Q: How does a nanobody grip a surface where exposed hydrophobic side chains and backbone lie among charges of both signs? That is the problem posed by this site on TilS, the tRNA lysidine(34) synthetase of Staphylococcus.

The target sequence is: AYDKLIIMAKSEMDQYILNCICIRKPGTYEFNDYQIDIHPDLPQHLYPLTVRVRQNGDVFKLNGQKGHKKVSRLFIDKKVTLAERQRIPLIINQENAVLAIGDLYVKENFKEFILISNNGDEL

The starting nanobody is: QVQLQESGGGLVQPGGSLRLSCAASGSNFSDAALGWYRQPPGKQREWVATINSRGKIKYADSVKGRFAISRDNAKNTVYLQMNDLKPEDTAVYYCNAFVDSSTSWGQGTQVTVSS

In silico complex, binder last:
């Protein structure tokens, strides 16, 4: 029993490192117990989008001001557990810019197109 | 295709309230993400609010605290309660529904806020 759990945990960690999905069209997607809704009005030239977990050095642009913030700092500020940090989806554009971080952040011009919700949350 | 029909628009004084309804016909309403948009006179359509299939809600900053979106899956209806209305809320309001790649728009209902 414990051997099976250990193997699954390692496999899940490896999958998180390699786990990404490519969004090429609007719709509803699942990632690590999150639901991602991409509205059909998202301009076509912005596809494809990449969904992945955080990588070291990821930054995002602060809404309404100049400057960037590390995703790790956002997780600290929002008291995100280490386990949750390995599951939260980031949505990345073709230029490697962060458009969304789970249900914690959506870039200003994308708020109407991208909605991310945690399937485990009370509704 | 899913058809959407808005209702509840009208003329109201500043500070007043209106409740918009959008009735859907067709399957998959409970799976849909639902939204309200508006088009002010002479301007582009702008997003107002979204409620997804799991009930997660987002609002545009200009309406947060004044508007409330809700859904009733048993009645295939999405609502927009609009409180403390201002002249800048004057617009044609459209509801929107999408499931996967398929989307539907209503014909719109006019809301006019005038002193």
């Amino acid at each position: 029993a414990y051997d099976k759990l250990i193997i699954m945990a390692k496999s899940e960690m490896d999958q998180y490192i390699l786990n990404c999905i490519c969004i090429r069209k609007p719709g509803t997607y699942e990632f690590n117990d999150y639901q991602i809704d991409i509205h059909p009005d998202l301009p076509q030239h912005l596809y494809p989008l990449t969904v992945r977990v955080r990588q070291n050095g990821d930054v995002f642009k602060l809404n309404g001001q100049k400057g960037h913030k590390k995703v790790s700092r956002l997780f600290i500020d929002k008291k995100v557990t280490l386990a949750e940090r390995q599951r939260i989806p980031l949505i990345i554009n073709q230029e490697n810019a962060v458009l969304a971080i789970g249900d914690l952040y959506v870039k200003e011009n994308f708020k109407e197109f991208i909605l991310i919700s945690n399937n485990g949350d009370e509704l | 295709q899913v058809q959407l029909q808005e209702s509840g628009g009208g003329l109201v004084q500043p500070g007043g309230s209106l409740r918009l309804s959008c009735a859907a016909s067709g399957s998959n309403f409970s799976d849909a993400a639902l939204g309200w948009y508006r088009q002010p006179p002479g301007k582009q359509r702008e997003w107002v609010a979204t409620i997804n299939s799991r009930g997660k809600i987002k609002y545009a900053d200009s309406v947060k605290g004044r508007f409330a979106i809700s859904r009733d899956n048993a009645k295939n209806t999405v609502y927009l309660q609009m409180n403390d209305l201002k002249p800048e809320d004057t617009a044609v309001y459209y509801c929107n529904a999408f499931v996967d790649s398929s989307t539907s728009w209503g014909q719109g209902t006019q809301v006019t806020v005038s002193s």

A: It has to cover the nonpolar patches while giving buried polar groups partners to replace water. All structures and outcomes here come from computational prediction, with no experiment to confirm them. Numbering is sequential, not by an antibody scheme. Every change is in the binder, and each design is built on and compared with the best so far, called the reference.

Q: What does D100G+S101E do in CDR3?

A: It is predicted to boost binding and becomes the reference. The binder's Ser101 hydrogen-bonds to the backbone of target Pro26, whereas Glu101 lies against Pro26 and forms a salt bridge with target Lys25. Gly100 gives up the backbone hydrogen bond from Asp100 to target Gly27, and framework Tyr37 loses its bond to target His39. The new charge pair may outweigh these losses, but neither change is isolated.

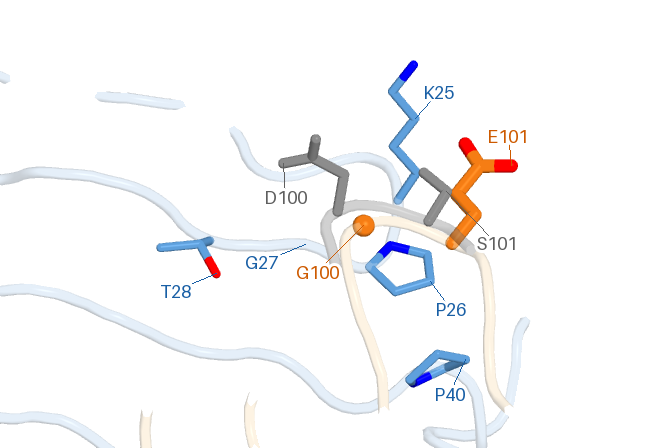
D100G+S101E near target Lys25, Pro26 and Gly27, with old side chains gray, new ones orange and target residues blue. Dashes in these pictures mark polar contacts in a single prediction; the description keeps to bonds found in a majority of the models.

Q: And R54Q+N96L?

A: That ranks far worse, and the model finds no reliable binding arrangement. In the reference, CDR2's Arg54 pairs with target Glu30 and hydrogen-bonds to Gln35 and Asn119, while CDR3's Asn96 bonds to target His39. Glutamine lacks the charge and leucine cannot hydrogen-bond through its side chain, so either could be responsible.

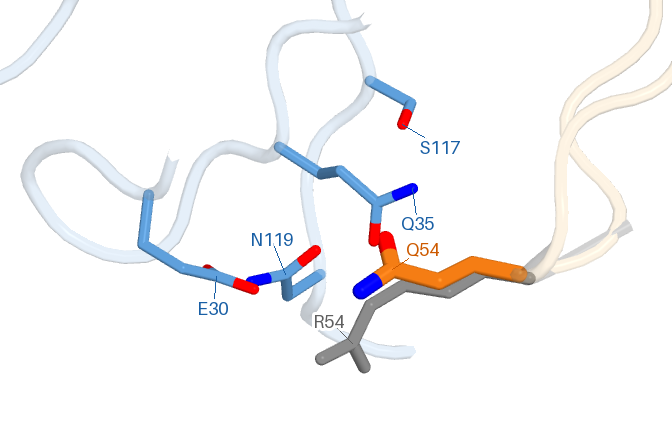
R54Q overlaid on the reference pose, near target Glu30, Gln35 and Asn119.

Q: How does T50K+E101I fare?

A: It is much less likely to bind, by the model, which cannot place it with confidence. CDR2's Thr50 only grazes target Leu115, and a long, charged lysine may fit poorly beside that hydrophobic residue. Ile101 also cannot keep the salt bridge to target Lys25.

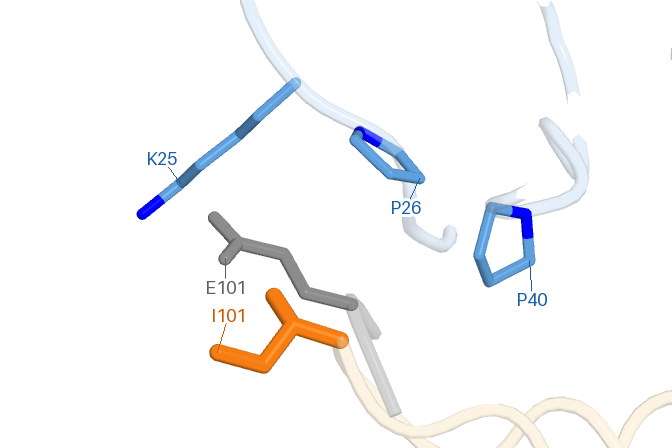
E101I overlaid on the reference pose, near target Lys25 and Pro26.

Q: What about N96G alone?

A: This scores far below the reference, with no dependable pose. Glycine removes the amide that bonds to target His39 and makes the base of CDR3 more flexible. The binder's Asn96 therefore matters in its own right, probably through that bond, the loop's shape or both.

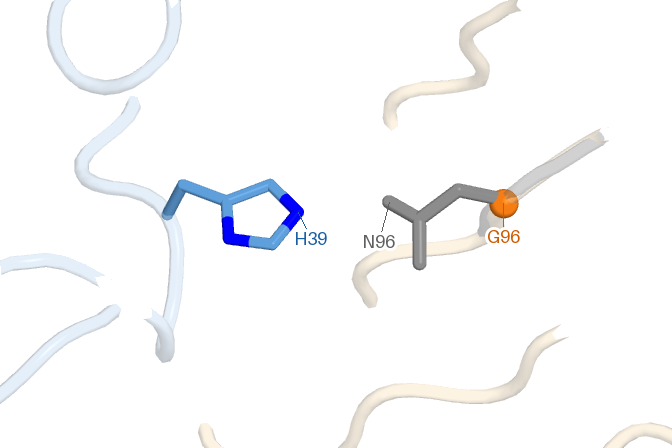
N96G overlaid on the reference pose, beside target His39.

Q: Where does G100Q+T103I land?

A: It is far inferior by the score, and its placement is uncertain. The binder's Gly100 skims target Pro26, Gly27 and Pro40, while Thr103 rests on Pro40. Glutamine may restrict the CDR3 turn, and isoleucine removes a hydroxyl near target Asp41, but the contacts do not settle the cause.

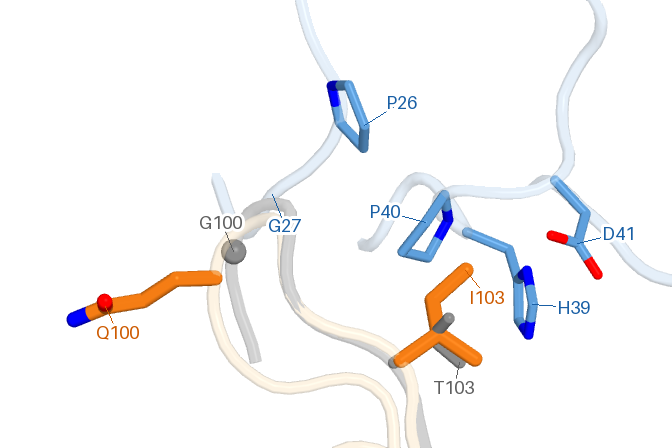
G100Q+T103I overlaid on the reference pose, near target Pro26, Gly27, Pro40 and Asp41.

Q: What happens with F98L+E101I?

A: Predicted binding diminishes sharply, and no convincing complex emerges. CDR3's Phe98 lies across target Asp37, Ile38, His39 and Pro40. Leucine is hydrophobic too, but lacks a flat face to cover that stretch. With Glu101's charge also gone, the blame cannot be divided.

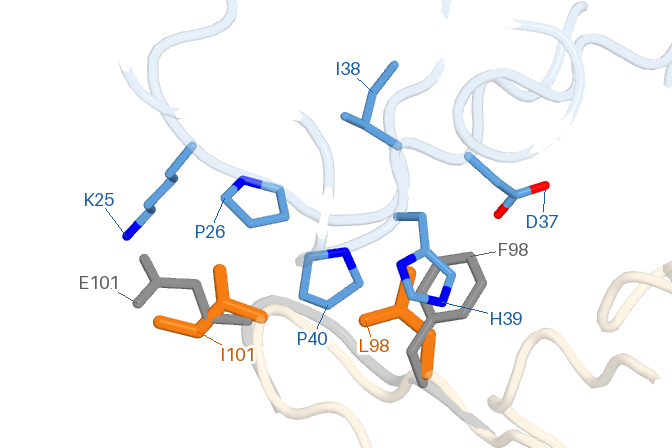
F98L+E101I overlaid on the reference pose, near target Lys25, Pro26 and Asp37 to Pro40.

Q: And F98W?

A: It ranks better and is carried forward. The binder's Trp98 packs against target His39 and Pro40, without phenylalanine's contacts to Asp37 and Ile38. The gain is thus not explained by a wider reach, though the larger ring may sit more favorably against histidine and proline.

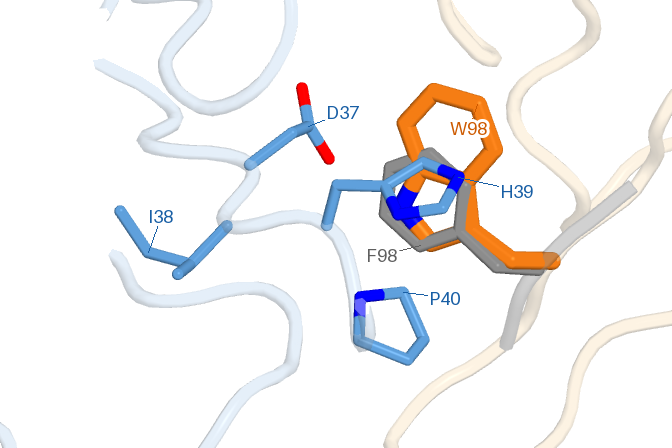
F98W beside target Asp37, Ile38, His39 and Pro40.

Q: What comes of K56L+W98Q?

A: The design scores far below the reference and has no trustworthy pose. CDR2's Lys56 lies against target Ser117, a polar neighbor that may suit leucine less. Gln98 replaces the ring over target His39 and Pro40 with a flexible amide, a plausible but unisolated cause.

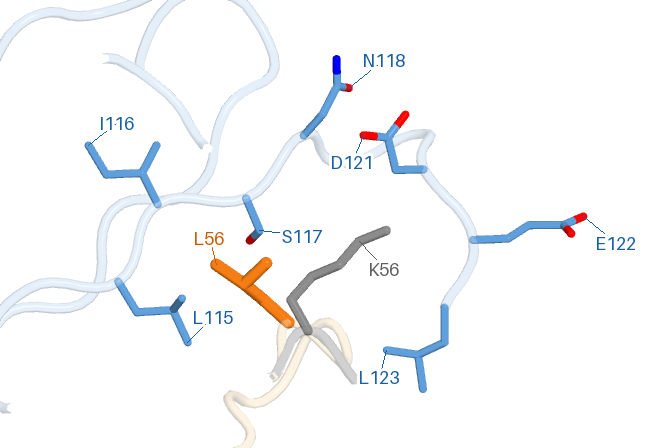
K56L overlaid on the reference pose, near target Leu115, Ser117 and Glu122.

Q: How about A33V+T103N?

A: This is superior by the score and becomes the reference. In CDR1, Ala33 makes no consistent contact, but Val33 reaches target Asp37. The binder's Asn103 keeps threonine's contact with target Pro40 and adds a hydrogen bond to Asp41. Trp98 now also touches target Gly27, Asp37 and Ile38, suggesting that the pair seats CDR3 more snugly.

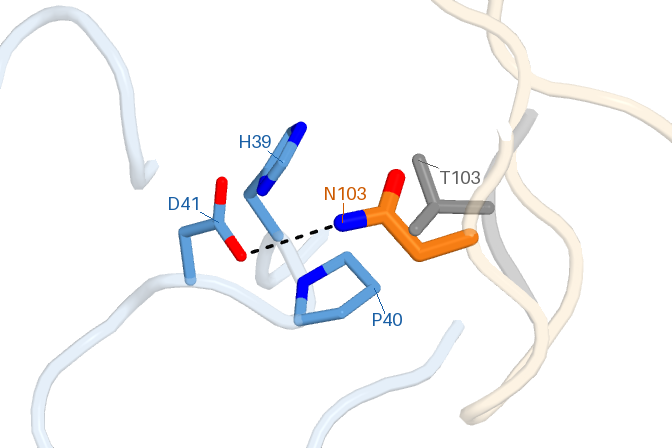
T103N beside target His39, Pro40 and Asp41.

Q: What does N96S+G100R do?

A: It ranks worse. The binder's Ser96, apparently too short, loses the bond to target His39, and Asn103 loses its bond to target Asp41. Arg100 brushes the target as lightly as glycine does, so its bulk and charge bring no evident compensation.

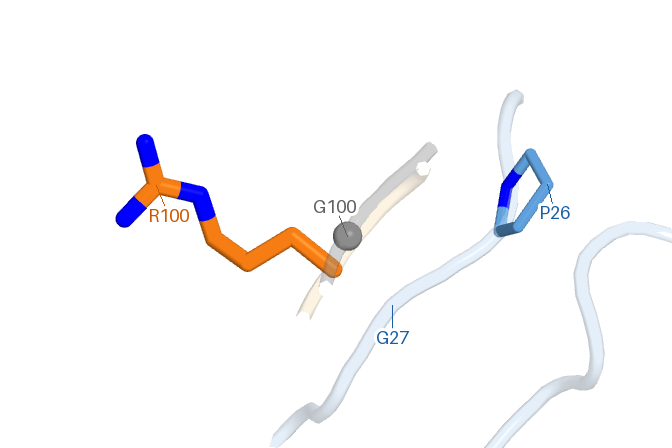
G100R near target Pro26 and Gly27.

Q: And N52Y+G55K in CDR2?

A: By the model, it is far less likely to bind, with no well-defined placement. The binder's Asn52 hydrogen-bonds to target Asp37 and Ser117 while resting on Leu115, and a bulky tyrosine probably cannot reproduce that geometry. Gly55 has no lasting contact, and lysine's share in the drop is unknown.

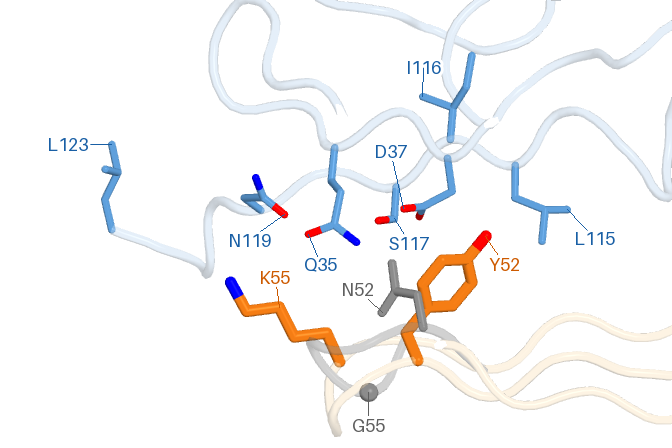
N52Y+G55K near target Asp37, Leu115 and Ser117.

Q: What about G55E?

A: It scores level with the reference and is not kept. Like glycine, the binder's Glu55 stays clear of steady contact. Its neighbor Lys56 gains a salt bridge to target Glu122 without net benefit, perhaps because water competes well for exposed charges.

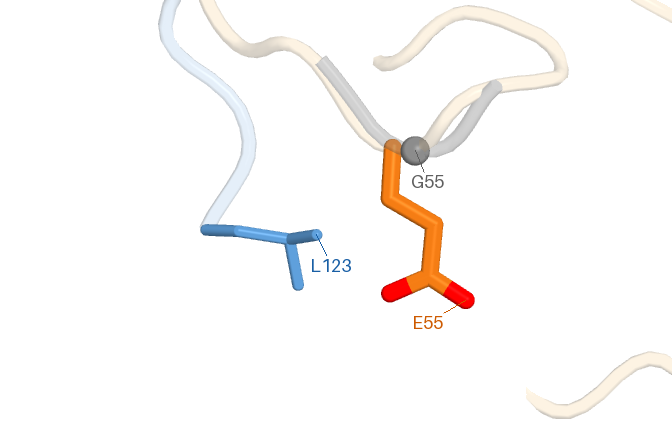
G55E near target Leu123.

Q: How does G55Q+E101T compare?

A: It ranks about the same, so the reference stays. The binder's Gln55 finds no steady partner, and Thr101 keeps the contact with target Pro26 but loses the salt bridge to Lys25. Meanwhile, binder Lys58 gains a hydrogen bond to the backbone of target Ile114. That may offset the loss, but the salt bridge appears dispensable here.

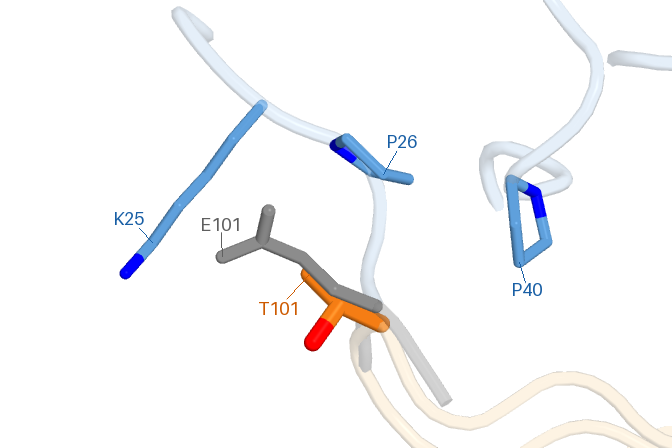
E101T near target Lys25, Pro26 and Pro40.

Q: What is the effect of W98I?

A: It is predicted to diminish binding greatly. The binder's Ile98 still touches target His39 and Pro40, but no longer Gly27, Asp37 or Ile38. Glu101 also loses contact with target Pro26, and Asn103 its bond to Asp41. A broad ring seems to support the surrounding loop in a way a branched side chain cannot.

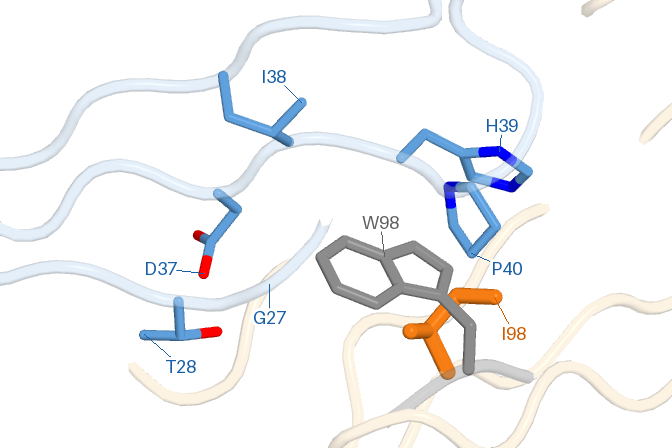
W98I near target Gly27 and Asp37 to Pro40.

Q: And W98Y?

A: The ranking is essentially unchanged, and Trp98 stays. The binder's Tyr98 covers target Ile38, His39 and Pro40, though not Gly27 or Asp37. Set beside isoleucine, this suggests that an aromatic face matters more than touching every one of those residues.

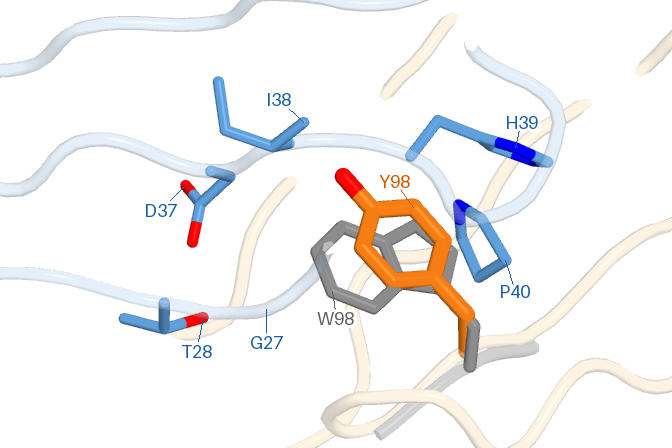
W98Y near target Gly27 and Asp37 to Pro40.

Q: What about N96T+W98V?

A: This is far inferior by the score, with no credible docking. The binder loses both the amide that bonds to target His39 and the ring that lies against it. Short, branched replacements probably fill neither role, in line with the earlier single changes at these positions.

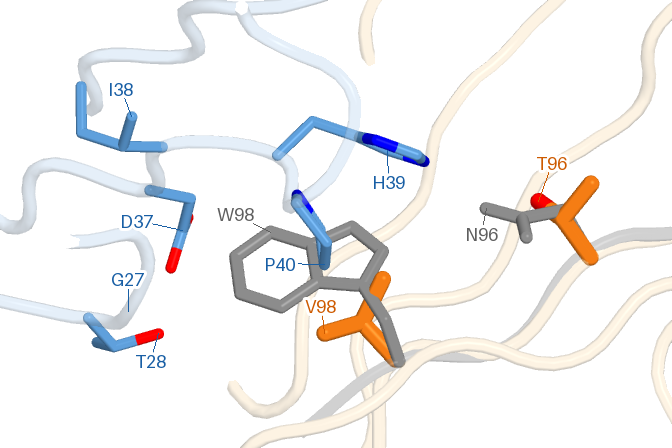
N96T+W98V overlaid on the reference pose, near target Gly27 and Asp37 to Pro40.

Q: How does S53T+K58N fare?

A: It scores above the reference and takes its place. In CDR2, Thr53 preserves serine's hydrogen bond to target Gln35. Asn58 rests on target Leu115 as lysine does, and adds hydrogen bonds to the backbone of Lys111 and Ile114. A compact amide suits exposed backbone and may explain the gain, although threonine could contribute.

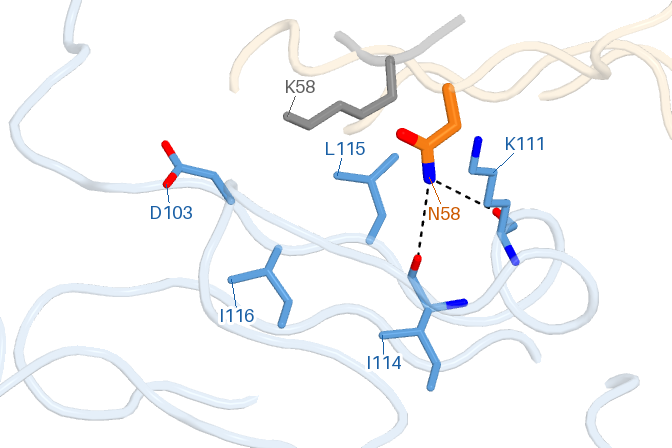
K58N near target Lys111, Ile114 and Leu115.

Q: And V33R+W98K?

A: It ranks far worse, and the model cannot settle on a pose. The binder's Val33 and Trp98 both lie against target Asp37. Positive charges might seem to suit that acid, but these long side chains probably sacrifice close packing, including the ring's cover of target His39 and Pro40.

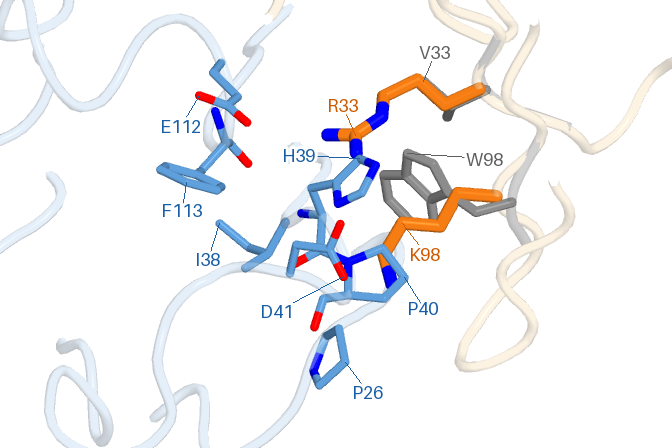
V33R+W98K overlaid on the reference pose, near target Ile38, His39, Pro40 and Asp41.

Q: Which design is best overall?

A: The one carrying A33V+S53T+K58N+F98W+D100G+S101E+T103N. It ranks far better than the start, and its predicted interface is confident.

Its sequence is: QVQLQESGGGLVQPGGSLRLSCAASGSNFSDAVLGWYRQPPGKQREWVATINTRGKINYADSVKGRFAISRDNAKNTVYLQMNDLKPEDTAVYYCNAWVGESNSWGQGTQVTVSS

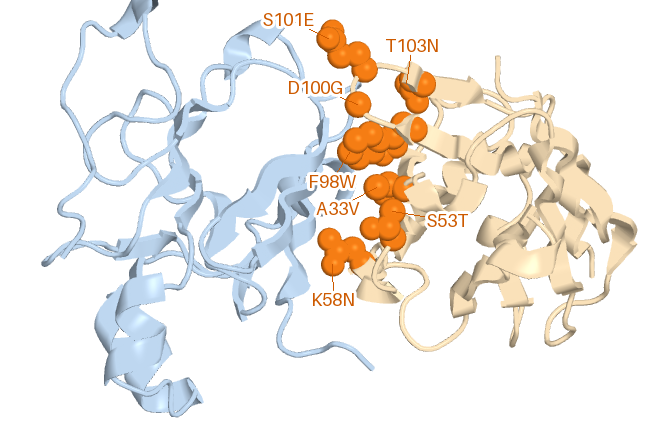
The final complex, with the target pale blue, the binder pale orange and side chains that differ from the start as orange spheres.

Q: What does this target want from a binder?

A: The predictions favor an aromatic ring at binder position 98, tryptophan or tyrosine, over target His39 and Pro40, with Asn96 hydrogen-bonding to His39. Single changes support these two positions most directly.

The other preferences rest on paired changes and contacts. They point to compact polar side chains on the binder: Asn52 for target Asp37 and Ser117, Thr53 for Gln35, Asn58 for the backbone of Lys111 and Ile114, and Asn103 for Asp41. Binder Val33 adds packing against target Asp37, while framework Trp47 and Tyr37 meet target Lys111 and Glu112, and His39, respectively.

Binder position 55 tolerates glutamate or glutamine, and 101 can use glutamate to reach target Lys25 but also accepts threonine. The predictions argue against nonaromatic residues at 98, against replacing Asn96 and, less certainly, against bulk at 52, isoleucine at 101 or long positive side chains at 33 and 50.